Scientist: The target is the probable chemoreceptor glutamine deamidase CheD, from Pseudomonadota: MTRLKDLMDIFLQPGELFVGDAAFQIRTILGSCVSITLWHPQACVGGMSHFLLPTRTEPVAAQVLDGRYGDEALRWMMKDLKAAGINPRQCQAKIFGGGNMFPDQMRASAITVGQRNGEAARLMLQNQGIEVLSESLFGVGHRQIIFNVSNGDVWSRQIRPSQLEVAAEIAAERCSS

The starting design is a 75-residue minibinder: MRRLRRYEKLYEDALDRKDEQEKTMKEMSKEIKDPEEREEFVINYRIQMPLKERLQKEYMKEFFEKYKRRLKKKQ

A model of the two together, with the target as the first chain:
């Protein structure tokens, strides 16, 4: 008898996605990036993505999907679900991420990349007719995400970066130009 | 045993992908027209890279230890 607590862990890097069954637990860490989870409640099959930008700036004719872009990541997950015999429109979605790592120092932009990613995820799922059950979007800091495919639960925790870490990276980026 | 070897490969691949993740971030940042938004993207991405790498290593290490313990109990 296989115990439920002996799940196989899959760790997603930015731009990756995974579709699997009840044997899997899928983890990622999100800053301004966004994850969409899709879960079929009867089959206990689901997937998770980790995309960086909503869509490509330059459309490409290639048929190869790229999980770094939200629209393509969603299409890829839907394709993998269909290949597993799952109708994606019967899945339940959740959306996570879109955080802001610049506490107190963001002045110039009206919209952050995280905001663009989160809003795009909402619109893409709406356009596909996929029900969104919950969201954990925006706010300050990164998120740790754990999706248990066996039951559909997604654990999420948002952690604020230290002021020293933020200041060091701003200085390094502006110095390196 | 094929499952264990597969996850060891994924762990090693994750460790080797730091340079590729940096390259990916730089390529993606060029698609952001607004310079201030672009800088926010780059810095936001980099603040997390050391933390993401460490947590991924810890999670995979915990997974391998748990998997090995399960195999011993079956004996």
């Amino acid at each position: 008898m296989t115990r439920l607590k002996d799940l196989m862990d899959i760790f997603l890097q930015p731009g990756e996605l995974f579709v699997g069954d009840a044997a899997f637990q899928i983890r990622t860490i999100l800053g301004s990036c966004v994850s969409i989870t899709l879960w079929h409640p009867q089959a206990c099959v689901g997937g998770m993505s980790h995309f960086l930008l909503p869509t490509r700036t330059e459309p490409v004719a290639a048929q190869v999907l790229d999980g770094r872009y939200g629209d393509e990541a969603l299409r890829w997950m839907m394709k993998d679900l269909k290949a597993a015999g799952i109708n994606p429109r019967q899945c339940q979605a959740k959306i996570f991420g879109g955080g802001n790592m610049f506490p107190d120092q963001m002045r110039a932009s009206a919209i952050t990349v995280g905001q663009r990613n989160g809003e795009a995820a909402r619109l893409m799922l709406q356009n596909q007719g996929i029900e969104v059950l919950s969201e954990s979007l925006f706010g300050v800091g990164h998120r740790q995400i754990i999706f248990n495919v066996s039951n559909g639960d997604v654990w999420s925790r948002q952690i604020r970066p230290s002021q020293l870490e933020v200041a060091a990276e701003i200085a390094a980026e502006r110095c390196s130009s | 045993m094929r499952r264990l070897r597969r996850y060891e490969k994924l762990y090693e691949d994750a460790l080797d992908r730091k340079d590729e993740q940096e390259k990916t971030m730089k390529e993606m940042s060029k698609e952001i027209k607004d310079p201030e938004e672009r800088e926010e993207f780059v810095i936001n991405y980099r603040i997390q890279m050391p933390l993401k790498e460490r947590l991924q290593k810890e999670y995979m290490k915990e997974f391998f230890e748990k998997y090995k313990r399960r195999l011993k109990k079956k004996q």

What is the site like?

Colleague: The binder's two helices lie across target strands, loops and helices, meeting hydrophobic residues such as L52 and F102 and charged ones such as R68 and E173. Every structure and binding verdict here is computed, not measured. Each variant mutates the template, our best binder so far.

Scientist: Estimate whether Q21→N, E37→Q and K52→M together improve, impair or maintain binding.

Colleague: They likely improve it, so this becomes the template. N21 hydrogen-bonds to target Q13. Q37 trades a salt bridge with target R116 for a bond to I111's backbone. M52 adds target F11 and P14 to its I29 contact, plausibly suiting that greasy patch better than lysine.

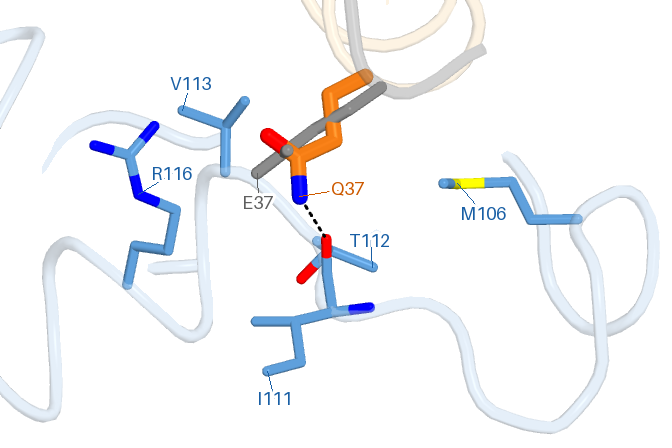
E37→Q near target I111, V113 and R116, with the old side chain gray, the new one orange and target residues blue. Each close-up shows one of several predicted models, with close polar atoms joined by dashes; the text follows the consensus of the predictions, so the two can differ.

Scientist: I'm deciding whether to order E40→K, I43→V, M52→L. Better or worse?

Colleague: Neither; predicted binding is about the same, so the template stays. The pose shifts and K40 loses a backbone bond to target V113. However, V43 retains target F102, E169 and I170, and L52 still covers target F11 and I29.

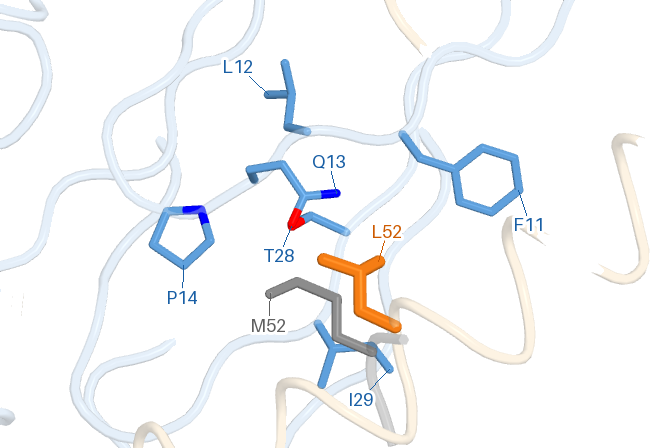
M52→L beside target F11, Q13, T28 and I29.

Scientist: Categorise M28→V, R46→L, Y59→E for affinity.

Colleague: Predicted to be affinity-reducing. The shorter V28 misses target Y69, L46 forfeits the salt bridge to target E173, and E59 leaves target R27. The pose moves too, and any of these losses could matter.

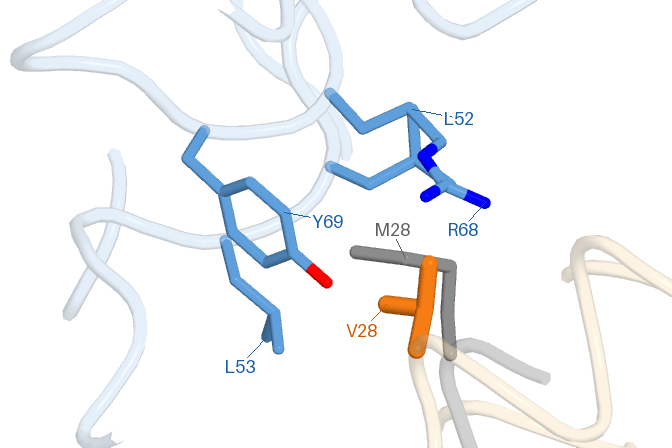
M28→V among target L52, L53, R68 and Y69.

Scientist: What is your estimate for L10→Q, Y45→M, Q48→T?

Colleague: Binding likely improves, and all three carry forward. Where leucine had no steady partner, Q10 touches target I10 and hydrogen-bonds to F11's backbone, perhaps anchoring the first helix. M45 keeps target P14 and L52, while T48 moves from target G31 to H142.

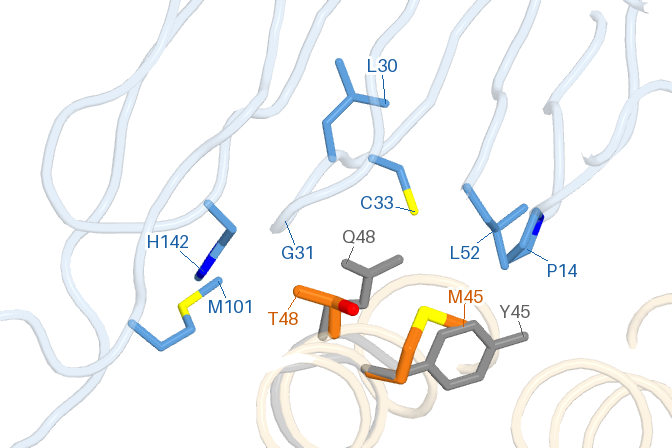
Q48→T and Y45→M near target P14, G31, L52 and H142.

Scientist: Would E36→T, R46→K, F63→Y be a better order?

Colleague: Expect about the same binding, with no change of template. K46 forms a salt bridge with target E173, but T36 gives up target M106 and only grazes R107. Position 63 goes from faint contact to nothing steady. Gains and losses may cancel.

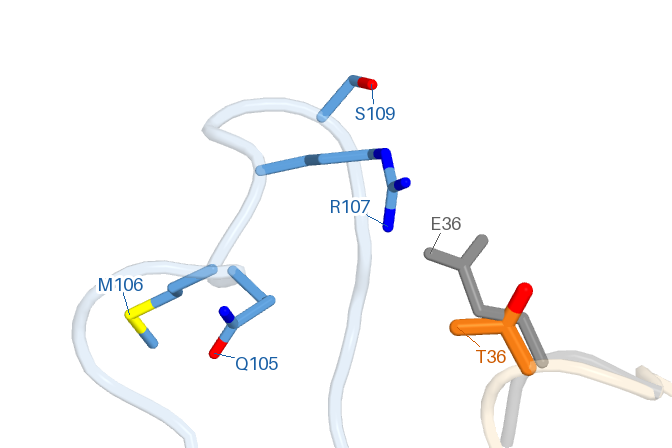
E36→T near target M106 and R107.

Scientist: How would you categorise M28→Q, N44→R, M45→F?

Colleague: Strongly affinity-reducing, by prediction. N44 had nestled against target G31, S32 and M101, bonding to the backbones of S32 and G99. Arginine, probably too long there, meets target N100 and F102 instead. F45 loses target P14 and scarcely reaches L52, Q28 loses target R68, and the pose shifts.

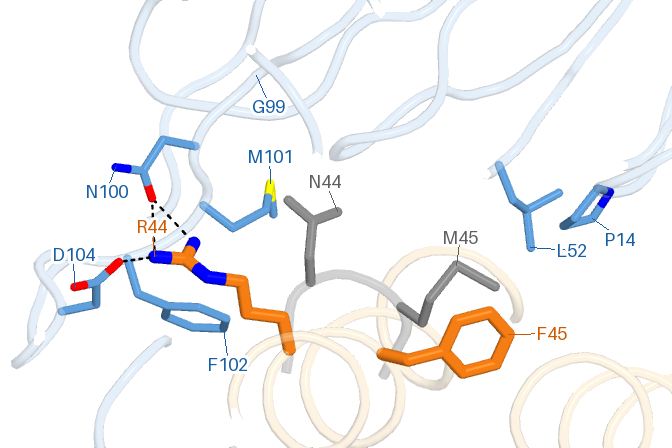
N44→R and M45→F around target P14, L52, N100 and F102.

Scientist: Do V42→Y, I43→A and M52→F improve, impair or maintain binding?

Colleague: They likely impair it. Y42 leaves target E173, and little A43 keeps target F102 but cannot reach E169 or I170. F52 swaps target P14 and H50 for L12, Q13 and T28, which evidently doesn't rescue the variant.

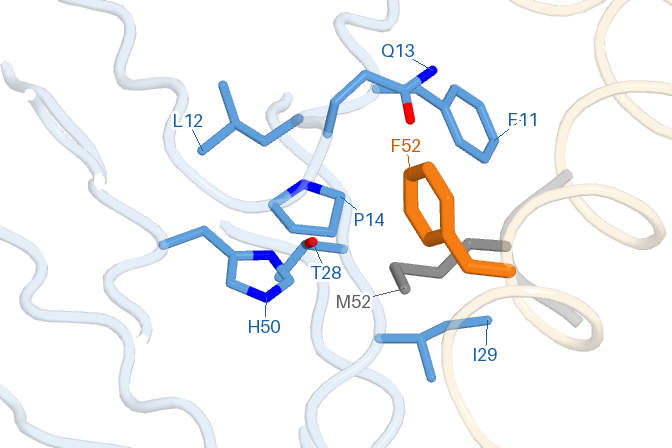
F52 from M52→F among target F11, L12, Q13, T28 and I29.

Scientist: Suppose I order N21→D, E31→D, I43→L. Better or worse?

Colleague: Worse; modelled binding drops as the pose shifts. D21 loses the bond to target Q13. The shorter D31 still bonds to target T57 and Y69, but misses T57's backbone. L43 keeps only target F102. Since valine held E169 and I170 too, branching near the backbone may matter.

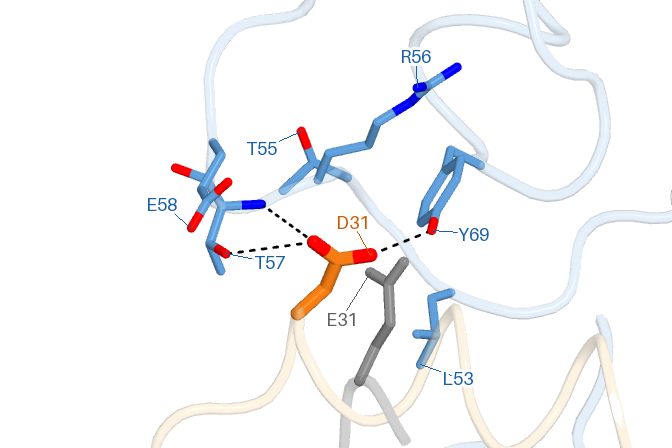
E31→D beside target R56, T57 and Y69.

Scientist: Which category fits R3→K, Y7→R, N44→D?

Colleague: Affinity-neutral in the prediction, so the template stands. K3 and R7 both still touch target M8. Aspartate, nearly asparagine's shape, preserves position 44's place against target G31, S32 and M101. It bonds to S32, though no longer to G99.

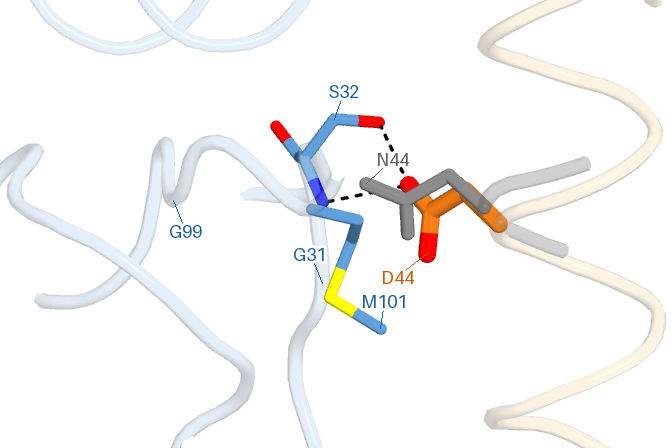
N44→D beside target G31, S32, G99 and M101.

Scientist: Estimate the effect of R3→L, E36→K, N44→D.

Colleague: They likely maintain binding, and none is adopted. L3 moves from target M8 to F24, and K36 merely brushes target M106. D44 again bonds to target S32, suggesting that a compact polar side chain works there even when charged.

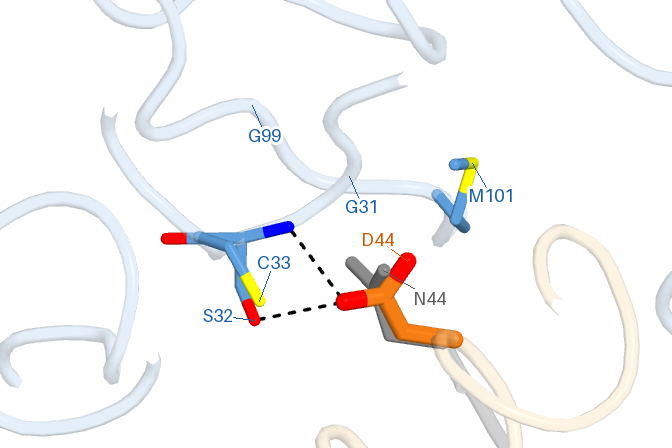
N44→D near target G31, S32 and M101.

Scientist: Should I order R2→T, E36→K, E40→G?

Colleague: Predicted binding improves, making this the new template. The contacts don't explain why. Position 2 has no steady partner before or after, K36 and G40 both give up target M106, and G40 only skims target F102. Removing two glutamates might help, but E36→K also appeared in a neutral variant, and no mutation is isolated.

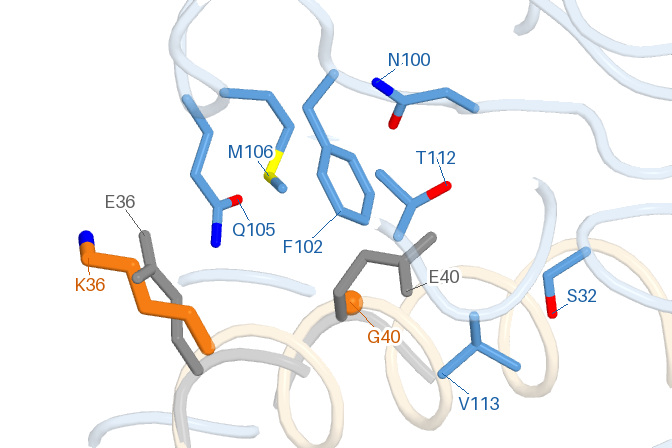
E40→G and E36→K near target F102 and M106.

Scientist: Categorise R6→N, Y7→K, Y59→E.

Colleague: Computed as affinity-reducing. N6 loses target M8 and F24, and K7 also leaves M8, despite bonding to target D9's backbone. E59 gains a salt bridge with target R27, but abandons F11 and sits near the like-charged D9. Both variants carrying E59 fare worse, though each has other mutations.

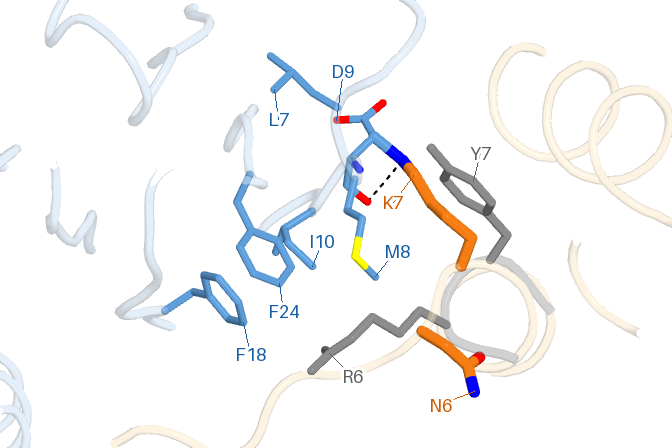
Y7→K and R6→N near target M8, D9 and F24.

Scientist: What would you estimate for R3→F, E39→D, Q56→F?

Colleague: They likely impair binding. F3 and F56 keep touching target M8 and F11, respectively, but the hydrogen bonds to target D6's backbone and Q13 disappear. D39 retains its negative charge, yet seems too short for the salt bridge with target R174.

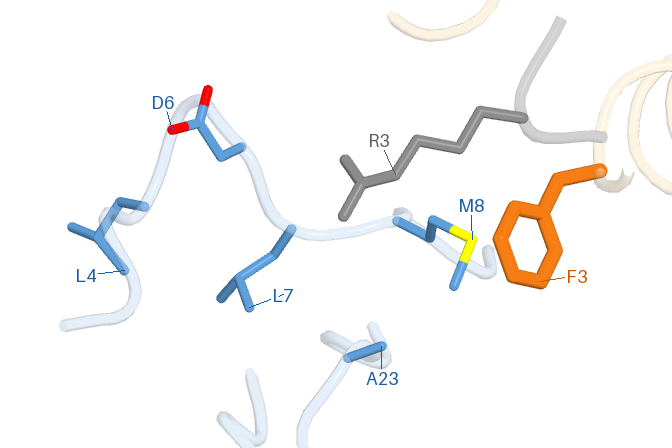
R3→F beside target D6 and M8.

Scientist: Is Q10→N, E39→K, F63→I better or worse than the template?

Colleague: Worse; expected binding drops. N10, one carbon shorter, loses the backbone bonds to target D9 and F11. K39 loses target R174, as two positive charges would suggest. I63 keeps the contact with target D9, so the other two mutations look more suspect.

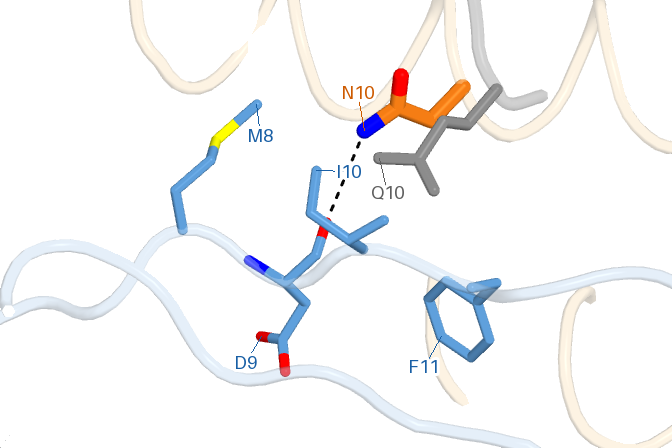
Q10→N alongside target D9, I10 and F11.

Scientist: And the category for R17→H, Q37→W, G40→L?

Colleague: Predicted affinity-reducing. H17 loses the salt bridge to target E16. W37 lies against target L53, V113 and R116, but gives up hydrogen bonds to I111 and R116. L40 adds target M106, T112 and V113. The pose shifts, so the extra bulk may displace the binder.

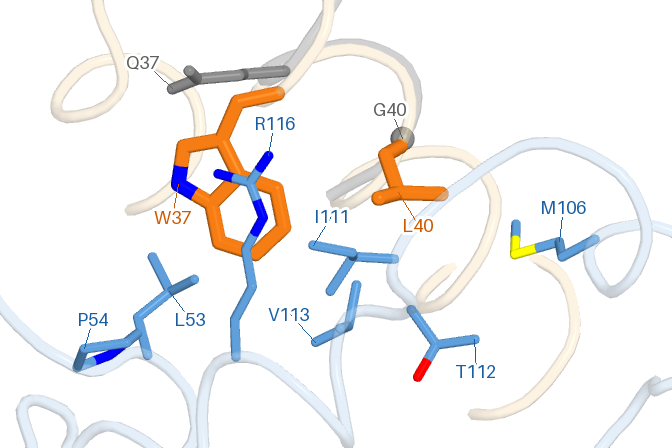
Q37→W and G40→L near target M106, I111, V113 and R116, with the old binder laid onto the new pose.

Scientist: Which design is best overall?

Colleague: The template carrying R2→T, L10→Q, Q21→N, E36→K, E37→Q, E40→G, Y45→M, Q48→T and K52→M. It is predicted to bind far better than the start, with a confidently modelled interface.

Its sequence is: MTRLRRYEKQYEDALDRKDENEKTMKEMSKEIKDPKQREGFVINMRITMPLMERLQKEYMKEFFEKYKRRLKKKQ

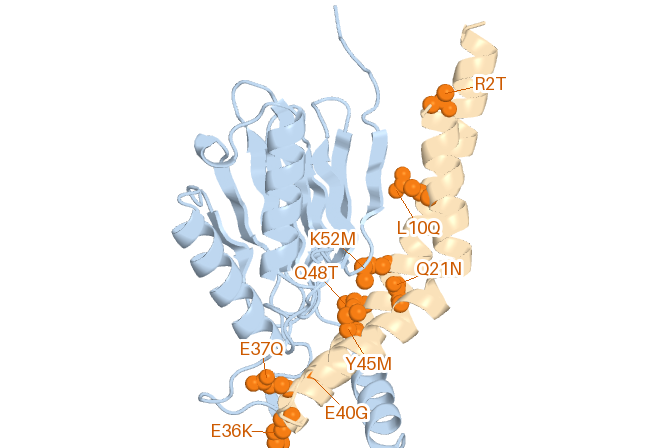
The whole final complex, with the target pale blue, the binder pale orange and side chains that differ from the start as orange spheres.

Scientist: So what does this target want from a binder?

Colleague: Mutations came in groups, so individual preferences are inferences. The predictions favor flexible hydrophobic side chains at binder positions 28, 45 and 52: M28 against target L52, L53 and Y69, M45 by target P14, and M52 over target F11 and I29, where leucine also seems tolerated. They favor isoleucine or valine at 43 against target F102 and I170, threonine at 48 by target H142, and tyrosine at 59 on target F11.

Polar contacts seem to need the right reach. Binder Q10 bonds to the target's D9–F11 backbone, N21 to target Q13, E31 to target T57 and Y69, and Q37 to target I111. Binder R17 and E39 pair with target E16 and R174. Position 44 suits compact asparagine or aspartate beside target S32.

The predictions argue against shortening binder positions 10, 28, 31 or 39, placing arginine at 44 or glutamate at 59, and trading hydrogen bonds for aromatic bulk at 37 or 56.